# Minibinder design against the toxin RelE

The target was the addiction module toxin RelE from Thermodesulfobacteriota.

Target sequence: MLRIFKTKWFSRFAQREGLANDKLLEALREIEHGLIDADYRGGLLKKRIAREGSGKSGGFRTIIAYRSETRCVFMFAFVKQDKANLNKSEVVEYRTAADIYL

Starting binder: QESRISLEEILRILEKLGFVVSGDDKSSKEQFTKEIFDKIAKKYQLSPEQQKQLAAFIEKHFQ

Modelled complex:
Amino acid sequence: MLRIFKTKWFSRFAQREGLANDKLLEALREIEHGLIDADYRGGLLKKRIAREGSGKSGGFRTIIAYRSETRCVFMFAFVKQDKANLNKSEVVEYRTAADIYL
Amino acid sequence: QESRISLEEILRILEKLGFVVSGDDKSSKEQFTKEIFDKIAKKYQLSPEQQKQLAAFIEKHFQ
């Protein structure tokens, strides 16, 4: 049975930005069908979630640890204006965190 | 078995992110916490003293 989690950081971000659980569930269904924006391997992936008043390309970039039929952990998020992508060091760090959470 | 991330670095990331489980089900929080503890202790082959320090870290950050 799939279990869904948010880190404390992500929960605070979602509250501040008005990112409702319905949008997270919608993103999860897309992930289950292979619709993701980047596969960083090790269960670490990037998924864009629509932001109210902006198109999908202008929404949130969420960093998620995902293992099919087991767990989905919403770990971190950013907007393109604040951060373009995870750098190589950050990918290794978040992949290690994903291994621990999954 | 090689780790590219030190224990100090991973704990810094976990401190930043924190540990929040879905809902407020206390038994699920306790199981998730134990799994994280076990994975870190095994991955870094922690001594008993380091395990005590890890347990304190997890308790502090998993409210």

All structures and binding effects described here were computed rather than measured.

## The central loop and first helix

In round 1, the binder substitutions Phe19Leu/Val20Asp/Lys43Met were predicted to boost binding, and this design became the current lead. In the binder's central loop, Val20 had rested against target Thr7 and Lys8. Asp20 kept the Lys8 contact, paired its backbone with that of target Lys6, and hydrogen-bonded to Ser11. Leu19 still met target Tyr101, while Met43, in the second helix, packed on target Ile100. Both the polar and the hydrophobic additions may have helped.

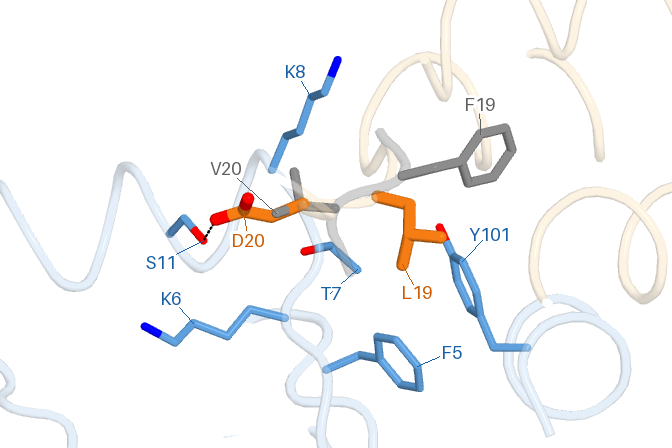
Val20Asp and Phe19Leu near target Lys6, Lys8, Ser11 and Tyr101, with old side chains gray, new ones orange and target residues blue. Each close-up shows one of several predicted models, with close polar atoms joined by dashes; the description keeps to bonds found in a majority of the models.

Round 2, Ser3Glu/Ile13Leu/Leu14Phe, was expected to enhance affinity further and was carried forward. Glu3 gave the binder's N-terminal loop a new contact with target Val92. In the first helix, Leu13 added target Tyr94 to its Glu93 contact, and Phe14 reached Ala97 as well as Ile100 and Tyr101. Fuller coverage of this target helix probably outweighed the contacts that binder Lys16 and Leu17 lost.

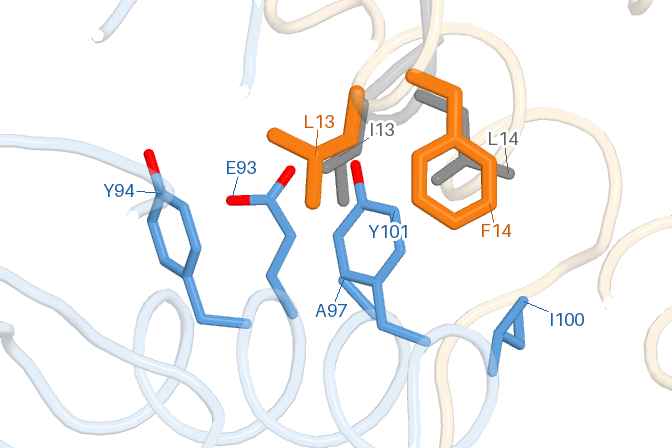
Leu14Phe and Ile13Leu beside target Glu93, Tyr94, Ala97, Ile100 and Tyr101.

Predicted affinity fell sharply in round 3, with Ile10Asn/Phe14Met/Leu19Thr. Binder Ile10 had packed against target Thr96, Ala97 and Ile100, whereas polar Asn10 hardly engaged them. Met14 retained only Ile100, and Thr19 had no stable partner. The likely cost was a thinner hydrophobic patch.

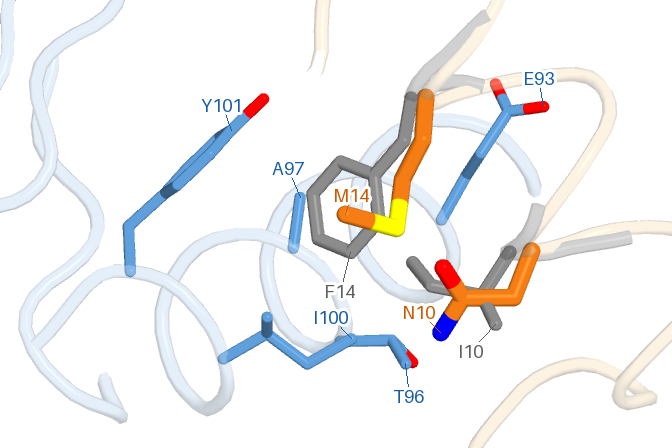
Ile10Asn and Phe14Met facing target Thr96, Ala97, Ile100 and Tyr101.

Round 4 tried Leu19Phe/Val21Tyr, which left predicted binding essentially unchanged and was not kept. Phe19 packed on target Phe5 and Tyr101, which Leu19 had only grazed, but Tyr21 gave up valine's contact with Phe5. The two effects may have canceled.

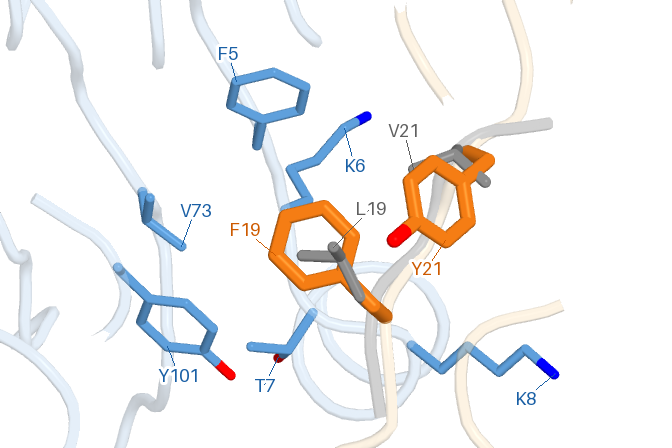
Leu19Phe and Val21Tyr near target Phe5 and Tyr101.

Ile10Leu/Ser28Glu/Phe37Tyr underperformed the current lead in silico in round 5. Leu10 held target Ile100 but lost Thr96 and Ala97, suggesting that isoleucine's branching fitted better. In the second helix, Glu28 gained a salt bridge to target Arg3, while residue 37 stayed clear of the target.

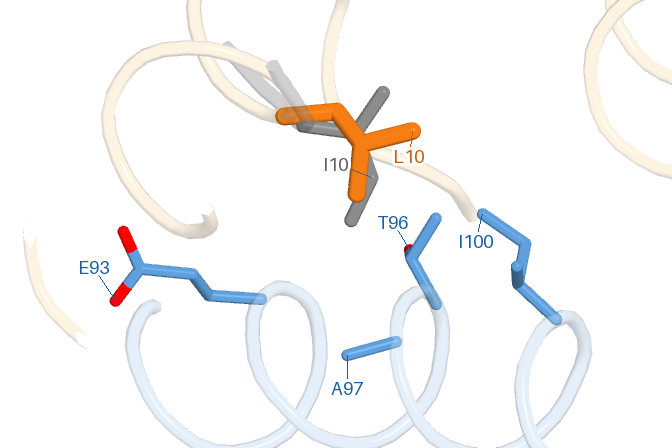
Ile10Leu beside target Thr96, Ala97 and Ile100.

In round 6, Phe14Val/Ile40Thr was computed to be strongly unfavorable. Val14 was apparently too short to replace the ring that had covered target Ala97, Ile100 and Tyr101. Thr40, in the second helix, also drew back from Ile100, so this round alone could not assign the blame.

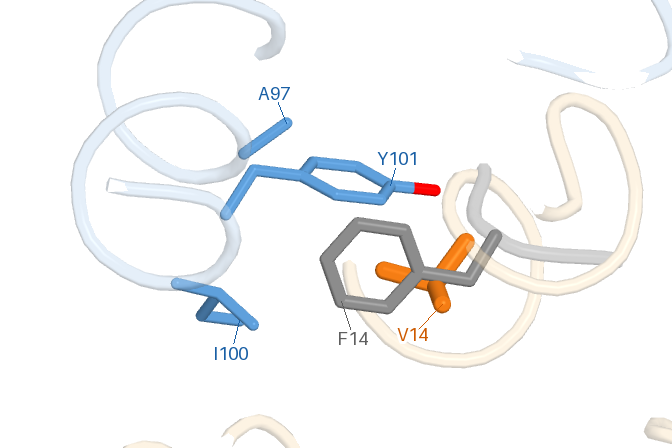
Phe14Val opposite target Ala97, Ile100 and Tyr101.

Round 7, Leu17Met/Asp20Arg, was predicted to diminish binding. At the end of the first helix, Met17 preserved the backbone hydrogen bonds to target Lys8 and Trp9, and traded packing on Trp9 for Met75, Phe76 and Tyr101. Arg20 lost the bonds to target Lys6 and Ser11 and put a positive charge near Lys6 and Lys8, a plausible source of the decline.

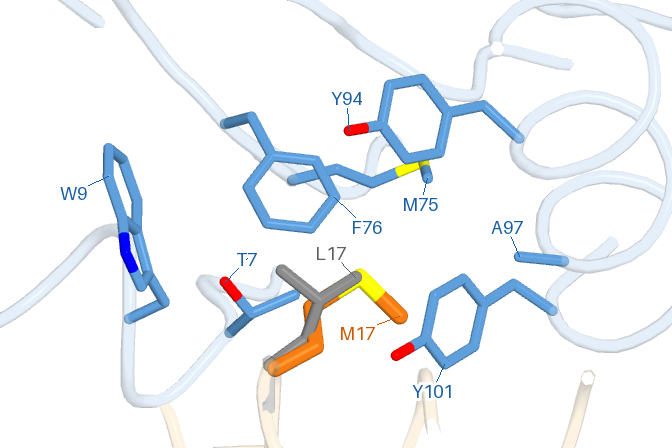
Leu17Met among target Thr7, Trp9, Met75, Phe76 and Tyr101.

## The N-terminus and the target's Ile100 and Phe5 patches

With Arg4Ile/Gly18Gln/Lys39His in round 8, predicted affinity fell steeply. Binder Arg4 had contacted target Thr96, and Lys39 had packed on Ile100 while hydrogen-bonding to the Asp99 backbone. Gly18 may have allowed a turn that glutamine disfavors. The complex could not be modeled reliably, however, so the cause remained unknown.

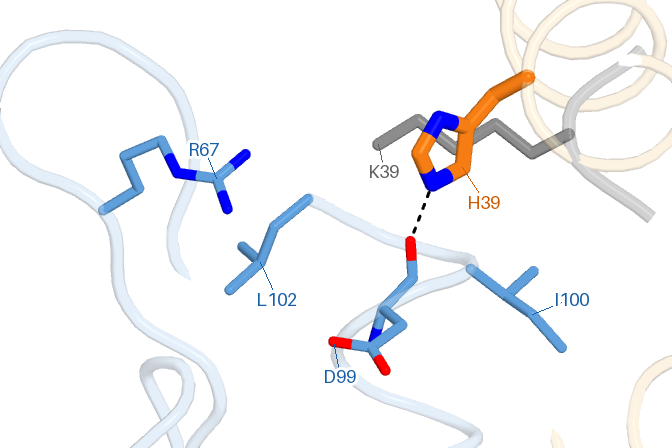
Lys39His with target Arg67, Asp99, Ile100 and Leu102.

Round 9, Glu2Lys/Ile40Thr, outperformed the current lead in silico and replaced it. Neither residue's contacts explained this: position 2 had no lasting partner before or after, and Thr40 merely brushed target Ile100, where isoleucine had packed. Elsewhere, binder Lys29 gained target Phe5 and Phe32 gained Val73, while Phe14 lost Ala97 and Val21 lost Phe5. Since Thr40 was tolerated here, Phe14Val became the likelier cause of the round 6 result.

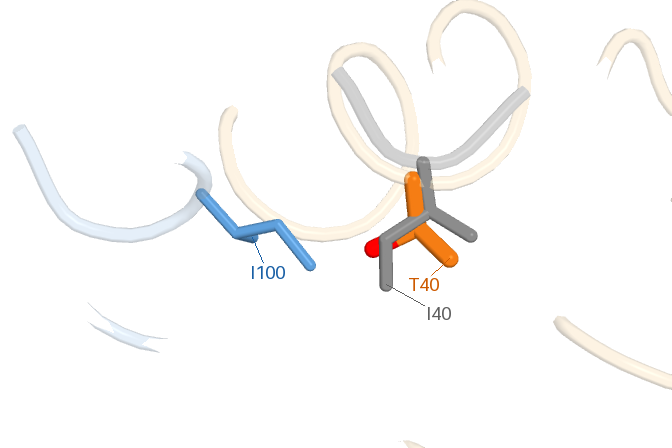
Ile40Thr next to target Ile100.

Ile10Leu/Ser28Glu, in round 10, was expected to reduce affinity. Leu10 again lost target Thr96 and Ala97. Glu28 replaced serine's hydrogen bond to target Arg3 with a salt bridge and also touched Phe5, but this apparently could not make up for the lost packing.

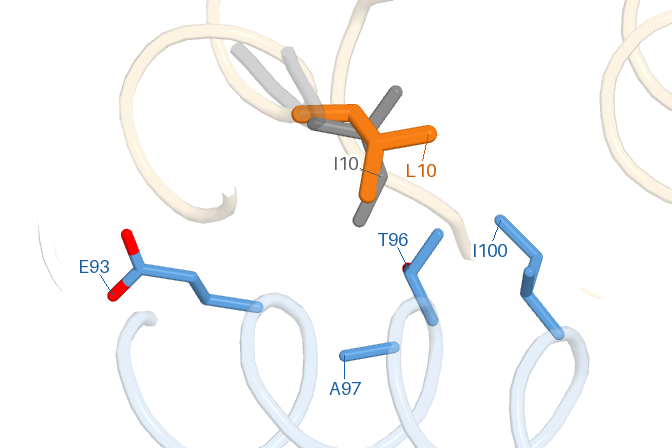
Ile10Leu facing target Thr96, Ala97 and Ile100.

Ser22Glu/Asp24Val/Phe37Tyr was computed to be about neutral in round 11, and the current lead stayed. Binder residues 22 and 37 remained off the interface. Loop residue Val24 found target Phe5, but binder Lys29 left it and Phe32 left Val73, so packing seemed to be exchanged rather than added.

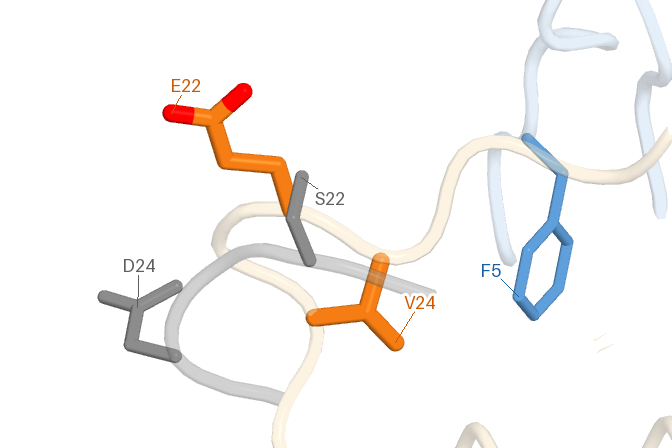
Asp24Val and Ser22Glu with target Phe5, the old binder laid onto the new pose.

## The target's Lys6–Ser11 segment and Glu93

Round 12, Leu17Gly/Leu19Phe/Ser28Gly, was predicted to diminish binding greatly. Gly17 kept its backbone bonds but had no side chain to pack on target Thr7 and Trp9, and Gly28 lost the hydrogen bond to Arg3. Phe19 reached target Tyr101 without rescuing the design. The glycines may also have loosened both binder helices.

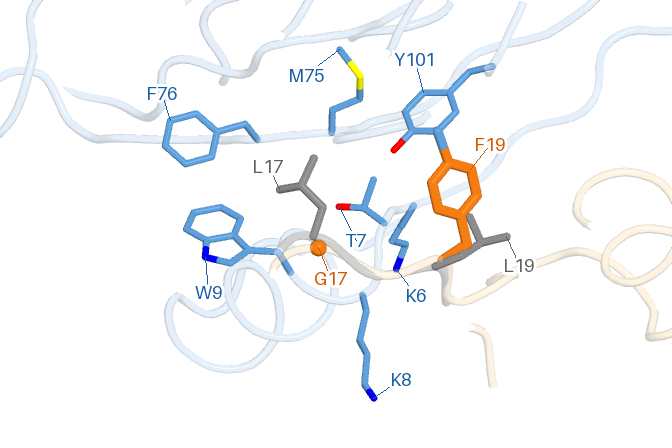
Leu17Gly and Leu19Phe near target Thr7, Lys8, Trp9 and Tyr101.

In round 13, Leu13Lys/Glu35Asp/Tyr44Phe underperformed badly in silico. Lys13 still packed on target Glu93 and Tyr94 and added a salt bridge to Glu93. Asp35 retained the bridge to target Arg71, and Phe44 lost only a faint touch on Thr96. These contacts did not account for the drop, though partly burying the lysine's charge could have been costly.

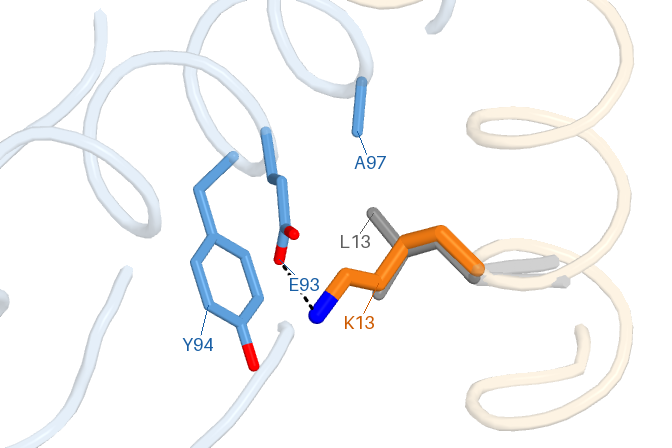
Leu13Lys beside target Glu93, Tyr94 and Ala97.

Leu19Pro/Asp20Ser/Ser28Glu was computed to be unfavorable in round 14. Ser20 kept the backbone pairing with target Lys6 but lost Ser11, while Glu28 again bridged to Arg3. Pro19, like leucine, made little contact, but it may have reshaped the loop: binder Leu17 lost its backbone bonds to target Lys8 and Trp9, and Gly18 paired with Lys8 instead.

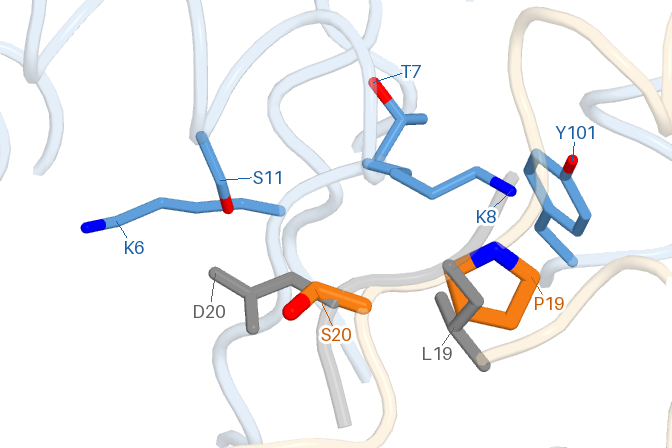
Asp20Ser and Leu19Pro along target Lys6, Thr7, Lys8 and Ser11.

Predicted affinity dropped far below the current lead's with Leu17Arg/Asp20Glu/Phe32Trp in round 15. Arg17 hydrogen-bonded to target Tyr94 but lost Thr7 and placed a charge against Trp9 and Phe76, probably a poor match for so hydrophobic a site. The longer Glu20 missed target Ser11. Trp32 kept phenylalanine's packing and added a hydrogen bond to the target Tyr101 backbone.

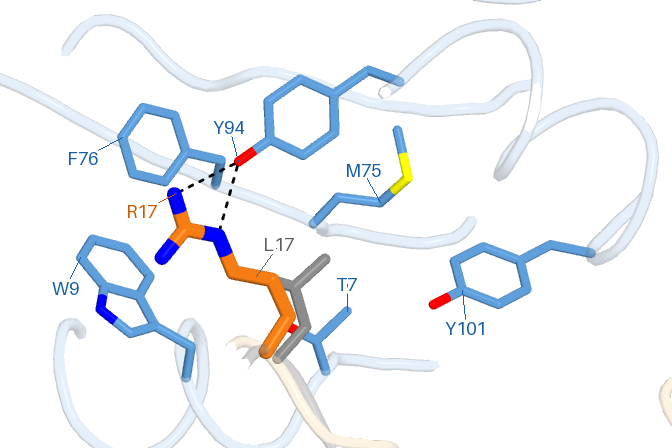
Leu17Arg among target Thr7, Trp9, Phe76 and Tyr94.

## The pocket between target Phe5 and Tyr101

Round 16, Arg4Asn/Leu19Met/Phe32Trp, was expected to reduce affinity. In the second helix, Trp32 again covered target Phe5, Arg71, Val73 and Tyr101 and made its extra hydrogen bond. Met19 remained as peripheral as leucine, while Asn4 largely withdrew from target Thr96. Either that loss or tryptophan's bulk could have been responsible.

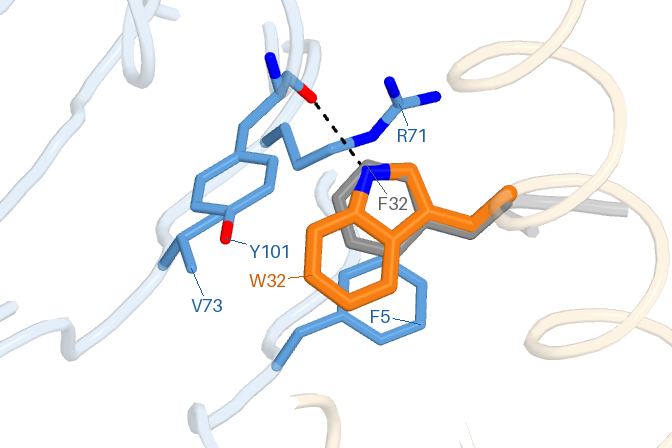
Phe32Trp among target Phe5, Arg71, Val73 and Tyr101.

In round 17, Glu3Trp/Phe32Tyr/Lys39Tyr was predicted to diminish binding severely. Trp3 lost target Val92, and neighboring binder Arg4 and Ile5 also shed contacts. Tyr32 hydrogen-bonded to the target Tyr101 backbone but no longer packed on Val73 or Tyr101. Tyr39 removed a positive charge near target Arg67 and Arg71 and traded a hydrogen bond to the Leu102 backbone for one to Asp99. Lost packing probably outweighed that relief.

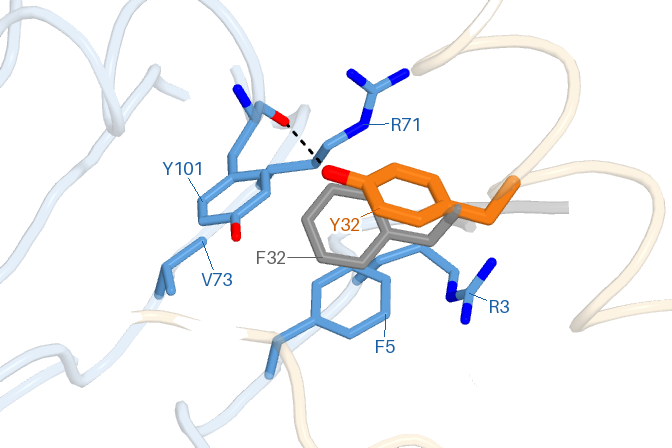
Phe32Tyr with target Phe5, Arg71, Val73 and Tyr101.

## What the predictions favor

The best design overall came from round 9 and combined the substitutions of rounds 1, 2 and 9. It far outperformed the starting binder in silico, with a confidently modeled interface.

Final binder: QKERISLEEILRLFEKLGLDVSGDDKSSKEQFTKEIFDKTAKMYQLSPEQQKQLAAFIEKHFQ

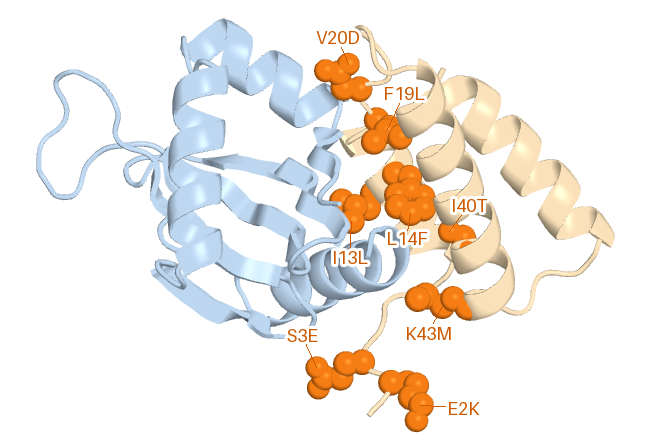
The whole final complex, with the target pale blue, the binder pale orange and side chains that differ from the start as orange spheres.

Because substitutions came in groups, preferences at single positions are inferences. The predictions favor hydrophobic coverage of the target helix from Val92 to Tyr101, supplied by binder Ile5, a beta-branched Ile10, Leu13, an aromatic Phe14, Ile36 and Met43, with Glu3 and Arg4 at the edge. They also favor Leu17 against target Thr7 and Trp9, and Phe32 among target Phe5, Arg71, Val73 and Tyr101.

The preferred polar contacts are backbone pairing from binder residues 17 and 20 to target Lys6, Lys8 and Trp9, and a short Asp20 side chain reaching Ser11. Binder Asp25 and Ser28 engage target Arg3, Glu35 meets Arg71, and Lys39 bonds to the Leu102 backbone.

The predictions argue against small or polar residues at binder positions 10, 14 and 17, a positive charge at 13, 17 or 20, and proline at 19. An added salt bridge or hydrogen bond is not expected to compensate for lost hydrophobic packing on this target.